# Designing a minibinder for an Sm domain-containing protein

How does a small helical protein hold a surface that mixes oily side chains with charges and exposed backbone? That is the problem posed by this site on an Sm domain-containing protein from Candidatus Verstraetearchaeota, where methionines and prolines lie in loops and helices beside arginines and a glutamate. All structures and outcomes here come from computation, and no affinity has been measured.

Target sequence: MPFIKGRSRCEEMSVTSGGRRFIAELNGFVDKSVKVVTVRGTSYEGKLIGYEAGTLTICLEDATVNKEKYSRAIIRGDAISEILLKEKPFDMKGLSDRLQKMFPNMVKYYEDAGFITVMERIRVTVDGVEGTGPMVERVKKVYDTYVLEMKGA

Starting binder: QRSFVENFEAFERALARRHPRLGRRLRRFIRRMRRAGRLSPAGADSEETYDEASEFLSELFDLIEESAQ

Predicted complex (target, then binder):
């Protein structure tokens, strides 16, 4: 069964921006440390490595609960009260503003596509900097400094 | 739509206010590129133009940082 071409898919194309934004935010939690509070009040801490969108069932790696450690934990969506992320998601807009300040008039941010260009040839994403030439090194310096600032308090 | 070369002219104007000598350096670079035909749409899109701009700008930013110390 390759793609779902049912009427549900077509109707979901009319989903509001709020629903699309929710999925985008949740994807930003993947590979991050989260705290999960269940409806019974139990707290799990671990790295979110996956979820099922329809049920919001999640999988944590290296989970701690009640002072015990588990290499994997699956928590049913209907048991979840809250999913909490302490560390901020990577702020591409903030990086774009920093790059524009350092390299005036040569930076463009493609927000919907999730990347920035410098001199139309250097690409910057959450994953890093790609390009050729010595200006890439300067852009990498700005990127690396920004990442360290986001990690450090 | 603006190419990154057109944005160099805006950058040159801003740079000249703070660092007149570096502004002149950028202006000479822009003029050299224009005389070589590298500011036309086809020329501005070439890898040679980008390579030269990348080398020049990297050196220019080094000089800007030196003048700020």
């Amino acid at each position: 069964m390759p793609f779902i071409k049912g009427r549900s898919r077509c109707e979901e194309m009319s989903v509001t921006s709020g629903g699309r934004r929710f999925i985008a935010e949740l994807n930003g939690f993947v590979d991050k440390s989260v705290k999960v509070v269940t409806v019974r009040g139990t707290s799990y801490e671990g790295k979110l490595i996956g979820y099922e969108a329809g049920t919001l069932t999640i999988c944590l790696e290296d989970a701690t609960v009640n002072k015990e450690k588990y290499s994997r934990a699956i928590i049913r969506g209907d048991a979840i009260s809250e999913i909490l992320l302490k560390e901020k998601p990577f702020d591409m807009k903030g990086l774009s503003d920093r790059l524009q300040k350092m390299f005036p008039n040569m930076v463009k941010y493609y927000e919907d596509a999730g990347f920035i260009t410098v001199m139309e040839r250097i690409r910057v994403t959450v994953d890093g900097v790609e390009g050729t030439g010595p200006m890439v090194e300067r852009v990498k310096k700005v990127y690396d400094t920004y990442v360290l600032e986001m990690k450090g308090a | 739509q603006r190419s990154f070369v057109e944005n160099f002219e805006a950058f040159e104007r801003a740079l000249a206010r703070r660092h007149p000598r570096l502004g002149r350096r950028l202006r000479r670079f822009i003029r050299r590129m224009r005389r070589a035909g590298r500011l036309s749409p086809a020329g501005a899109d070439s890898e040679e133009t980008y390579d030269e701009a990348s080398e020049f700008l990297s050196e220019l930013f080094d000089l800007i940082e030196e003048s700020a110390q």

The binder initially uses mainly its first and fourth helices. From the first, Phe4, Asn7 and Phe11 meet the target loops carrying Pro104 to Met106 and Met119 to Glu120. The fourth lays Leu57 against the target's Met106, Met119 and Met135, and forms salt bridges to its Arg121 and Arg138. Each trial modifies the current lead, initially this design, and is compared with it.

## Trial 1: F61M

F61M is predicted to bind more weakly. In the binder's fourth helix, Phe61 rests against the target's Phe103, Met135 and Arg138. Methionine loses Met135, as does the binder's Ser58, suggesting that a flexible chain fills this space less well than a ring.

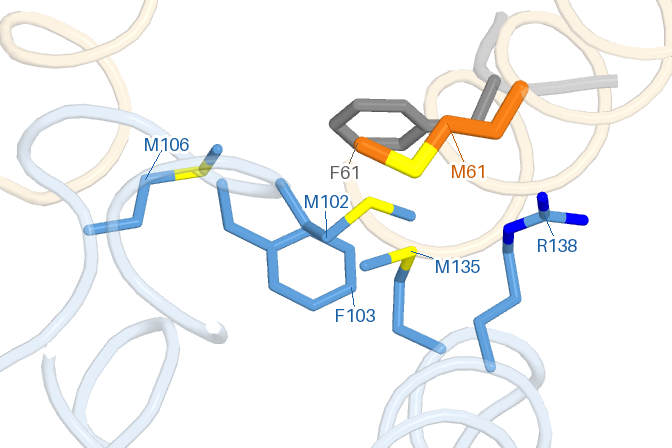
F61M near target Phe103, Met135 and Arg138, with the old side chain gray, the new one orange and target residues blue. Only one of the repeated predictions is pictured each time, with dashes for its possible hydrogen bonds; the text goes by what most predictions agree on, which may be fewer bonds.

## Trial 2: Y50R

With Y50R, predicted binding is far worse. Tyr50, also in the fourth helix, lies against the target's Met119 and Arg121 and hydrogen-bonds to its Thr132 backbone. The variant cannot be placed reliably; losing the ring and bringing a positive charge near Arg121 may both contribute.

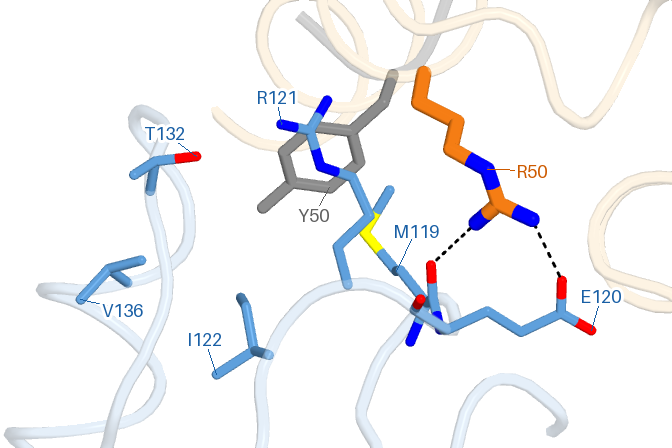
Y50R beside target Met119, Arg121 and Thr132.

## Trial 3: S54E

S54E is predicted to bind worse. Glutamate keeps serine's hydrogen bond to the target's Met135 backbone and also reaches Gly133 and Pro134. However, the binder's Tyr50 loses its hydrogen bond and Glu55 leaves Pro134, so the longer side chain may disturb its neighbours.

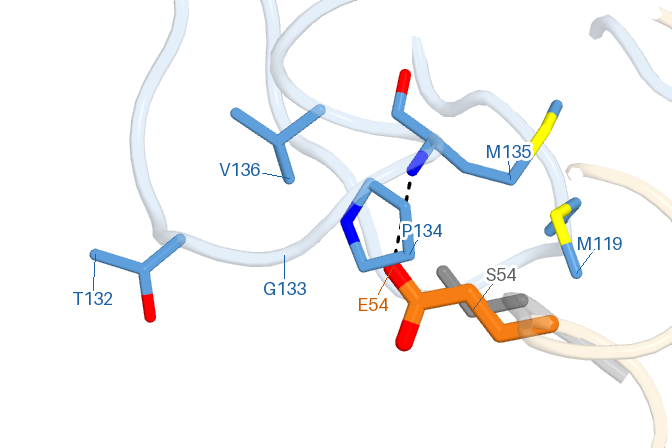
S54E beside target Gly133, Pro134 and Met135.

## Trial 4: A44N/D45Q/D62L

Weaker binding is predicted for A44N/D45Q/D62L. In the third helix, Ala44 grazes the target's Arg121 and Asp45 makes a backbone hydrogen bond with it, while Asp62 in the fourth pairs with Arg138. The variant's placement is uncertain, and no single substitution can be blamed.

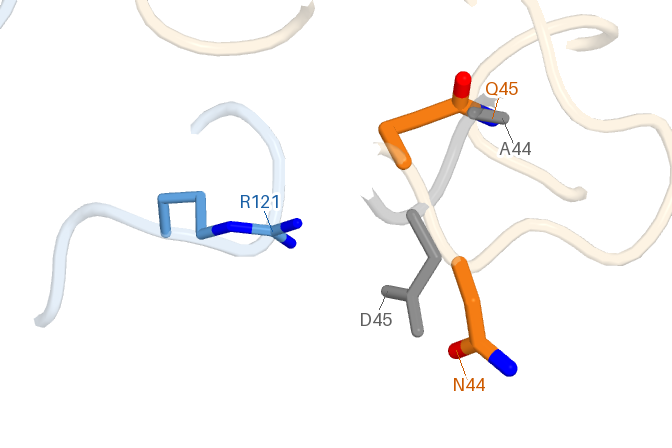
A44N and D45Q near target Arg121.

## Trial 5: F11Y/L57E/F61Y

F11Y/L57E/F61Y is predicted to bind much more weakly. All three original residues make nonpolar contacts, Phe11 with the target's Pro104 and Met106. No dependable complex emerges. Burying glutamate among the methionines around the binder's Leu57 is a plausible cost, though the added hydroxyls could also matter.

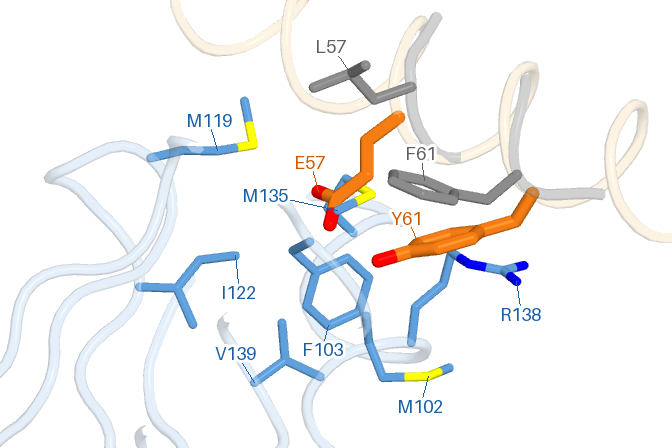
L57E and F61Y laid onto the earlier design's pose, near target Phe103, Met119 and Met135.

## Trial 6: S3Y

S3Y leaves predicted binding about the same. Both residues only brush the target's Glu120 from the binder's opening loop, so the ring apparently finds little to hold.

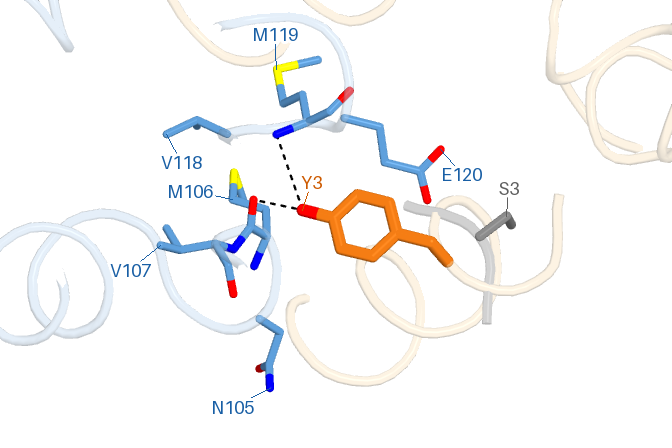
S3Y near target Met119 and Glu120.

## Trial 7: A10R/E47G/S58P

The variant A10R/E47G/S58P is predicted to bind far worse. Originally, Ala10 touches the target's Asn105, Glu47 pairs with Arg121, and Ser58 meets Pro134 and Met135. The new arrangement is unresolved. Proline and glycine may destabilize the fourth helix, but neither is tested alone.

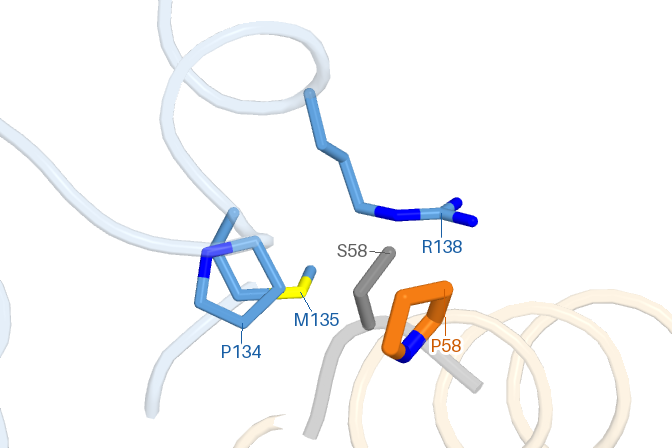
S58P beside target Pro134, Met135 and Arg138.

## Trial 8: F61L

F61L is predicted to bind more weakly, with no trustworthy model of the complex. Like methionine, leucine is hydrophobic but lacks a flat aromatic face, which the target's Phe103 and Met135 seem to favor.

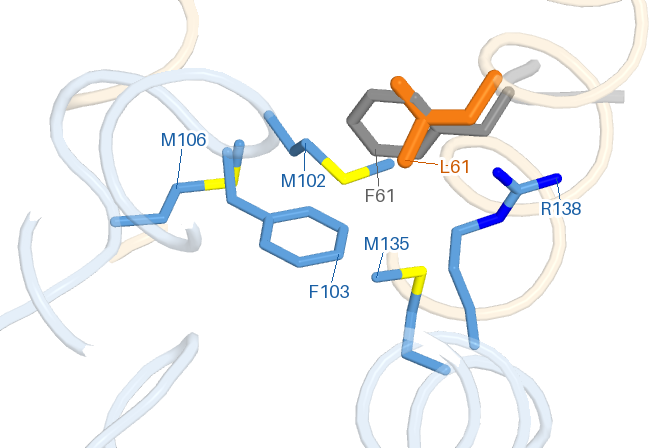
F61L near target Phe103, Met135 and Arg138.

## Trial 9: F4L/F8M/D62L

Predicted binding hardly changes with F4L/F8M/D62L. Leu4 loses Phe4's backbone hydrogen bond to the target's Glu120 and only skims that loop, while position 8 stays peripheral. Leu62 replaces the salt bridge to Arg138 with packing. That bridge seems dispensable here, although opposing effects could cancel. The starting design remains the current lead.

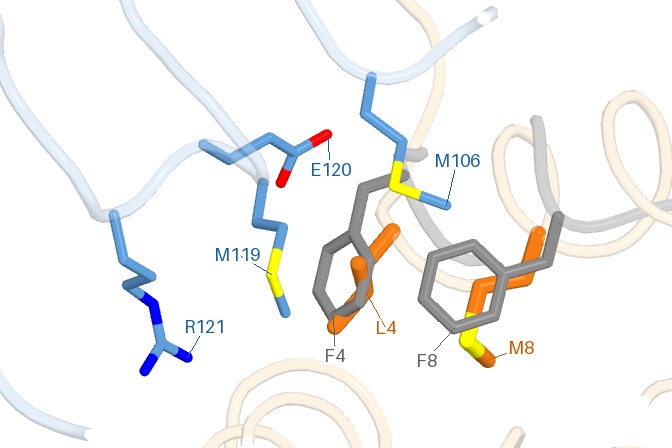
F4L and F8M near target Met106, Met119 and Glu120.

## Trial 10: F4Y

F4Y is predicted to bind more tightly and becomes the current lead. Tyrosine retains the first helix's contact with the target's Met119 and Glu120, though the backbone hydrogen bond disappears, and the binder's Phe8 now settles against Met106. The helix may sit better, but the contacts reveal no specific role for the hydroxyl.

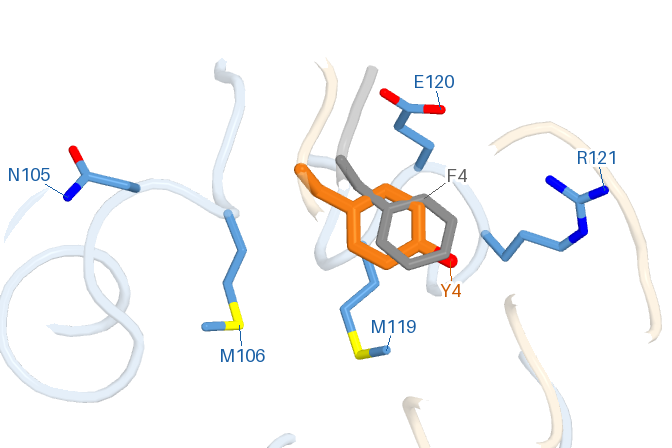
F4Y near target Met106, Met119 and Glu120.

## Trial 11: F61W

For F61W, the prediction is much weaker binding. Tryptophan keeps the target's Phe103 and Arg138 and reaches Met102, but loses Met135. Aromatic character alone is apparently insufficient: phenylalanine's size and shape seem to matter too.

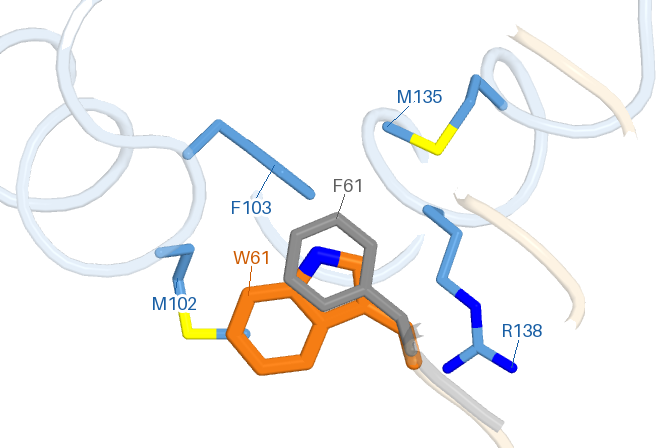
F61W beside target Met102, Phe103, Met135 and Arg138.

## Trial 12: Y50K

Y50K is predicted to bind far worse. In the current lead, Tyr50 contacts the target's Met119, Arg121 and Ile122 and bonds to the Thr132 backbone. Lysine, like arginine, offers a flexible cation instead and leaves the binder's position in doubt.

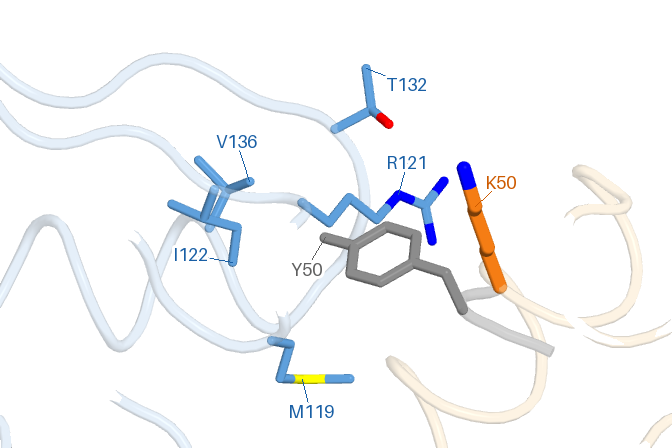
Y50K near target Met119, Arg121, Ile122 and Thr132.

## Trial 13: Y50T

Y50T, too, is predicted to bind much more weakly, again without a reliable placement. Threonine is neutral, so charge cannot explain every loss here. The likelier common cause is removal of a ring that covers the target's Met119 while reaching toward Thr132.

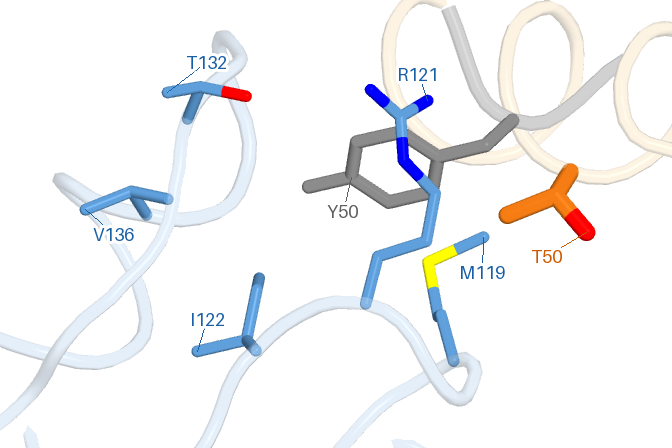
Y50T near target Met119, Arg121 and Thr132.

## Trial 14: S46P

S46P is predicted to bind about as well as the current lead and is not kept. Both residues make only glancing contact with the target's Arg121, and this binder loop seems able to accommodate proline's rigidity.

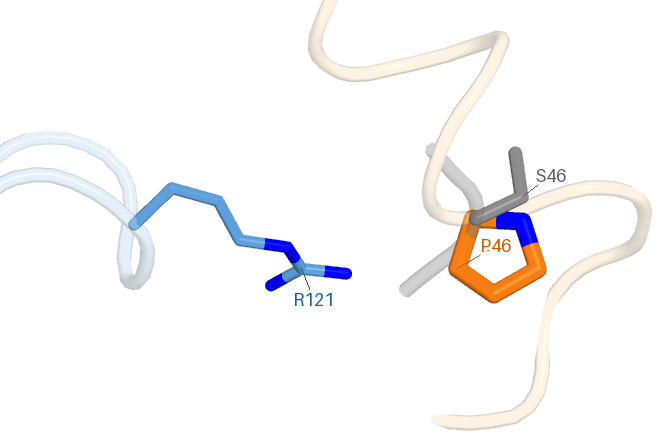
S46P near target Arg121.

## Trial 15: S58L

Tighter binding is predicted for S58L, which is carried forward. In the current lead, Ser58 touches only the target's Pro134; leucine also covers Met135 and Arg138, plausibly burying more nonpolar surface.

Other shifts may contribute. The binder's Arg2 gains a salt bridge to the target's Glu120 and a hydrogen bond to Tyr110, while approaching the like-charged Lys108. The binder's Ser54 lets go of Met135, and its Asn7 stops resting on Asn105.

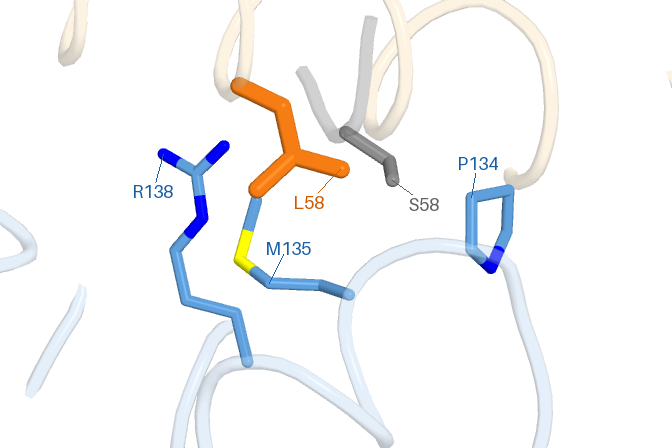
S58L beside target Pro134, Met135 and Arg138.

## Trial 16: S3T/F8L/F11M

S3T/F8L/F11M is predicted to bind better, making it the current lead. Position 3 stays marginal, Leu8 draws back from the target's Met106, and Met11 keeps Asn105 and Met106 but gives up Pro104. The binder's Arg2 leaves both Lys108 and Tyr110. Reduced repulsion might help, but the contacts neither clearly explain the gain nor single out a substitution.

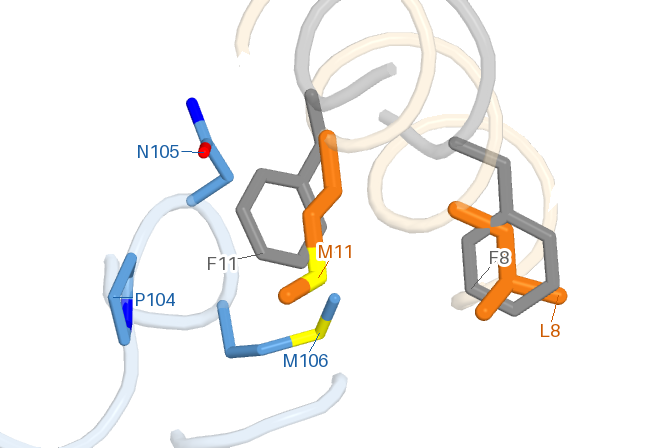
F8L and F11M near target Pro104, Asn105 and Met106.

## Trial 17: S54E

On this background, S54E is predicted to bind far worse. Ser54 now sits against the target's Met119 and Pro134. Glutamate adds a hydrogen bond to the Met135 backbone and a salt bridge to Arg121, which also pairs with the binder's Glu47 and Asp51.

Meanwhile, the binder's Arg2, Met11 and Asp45 lose their links to the target's Glu120, Asn105 and Arg121, respectively. As before, a large charged residue here seems to unsettle the interface, whatever local bonds it gains.

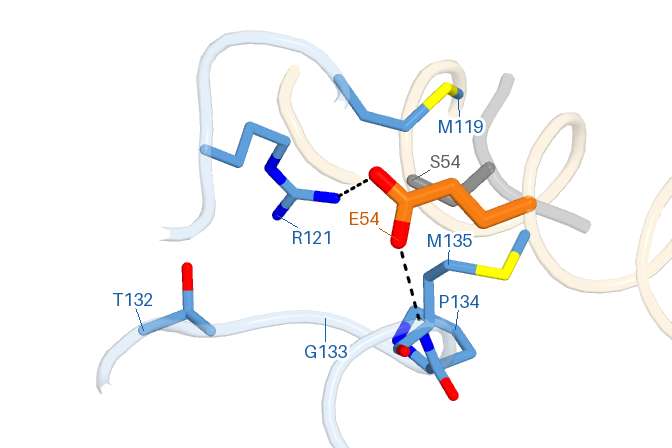
S54E among target Met119, Arg121, Pro134 and Met135.

## Trial 18: T3H/Y50W/S54L

T3H/Y50W/S54L is predicted to bind much more weakly, and its docking is uncertain. Thr3 is peripheral, whereas Tyr50 and Ser54 both adjoin the target's Met119. Enlarging both may crowd that surface, and tryptophan lacks tyrosine's hydroxyl, but these effects cannot be separated.

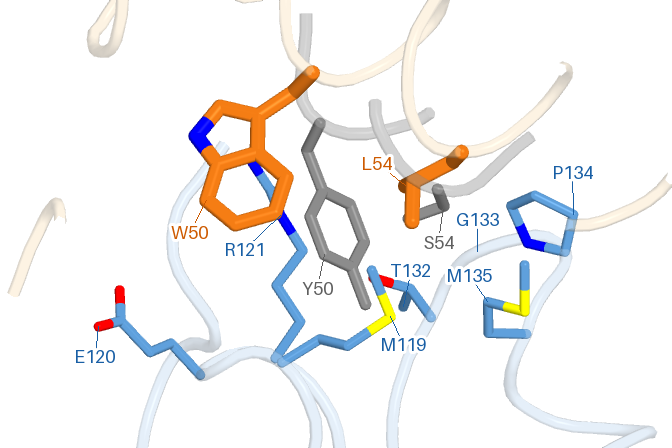
Y50W and S54L near target Met119, Thr132 and Pro134.

## What this target wants from a binder

The best design carries S3T/F4Y/F8L/F11M/S58L. It is predicted to bind far more tightly than the starting binder, with a confidently modelled interface.

Final binder: QRTYVENLEAMERALARRHPRLGRRLRRFIRRMRRAGRLSPAGADSEETYDEASEFLLELFDLIEESAQ

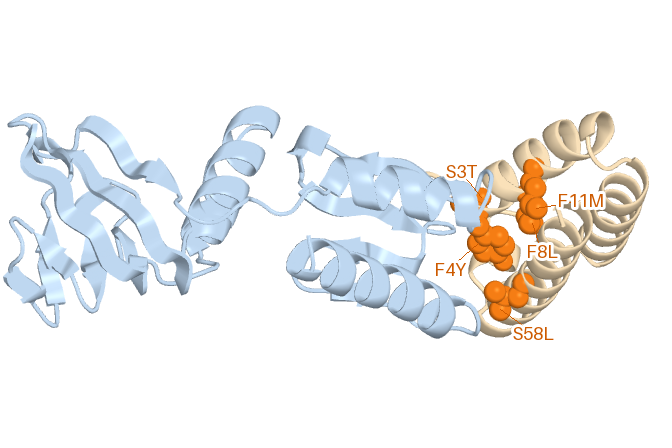
The final complex, with the target pale blue, the binder pale orange and side chains that differ from the start as orange spheres.

The predictions favor a closely fitted, largely nonpolar face on the binder's fourth helix. Tyr50 covers the target's Met119 and Arg121 and bonds to the Thr132 backbone, Leu58 spans Pro134, Met135 and Arg138, and Phe61 meets Phe103, Pro104 and Met135. Leu57 lies among the target's methionines and a small serine suits position 54, although Leu57 is never replaced alone.

On the first helix, they favor Tyr4 against the target's Met119, with Leu8 and Met11 supported only as part of a combination. The binder's Arg2, Asn7, Asp45 and Asp62 supply polar contacts whose individual worth is unestablished, while positions 3 and 46 appear tolerant.

The predictions argue against exchanging Tyr50 for a cationic or short residue, swapping Phe61 for a nonaromatic chain or a larger ring, and placing glutamate at position 54. Combinations that put proline or buried charge into the fourth helix also fare poorly.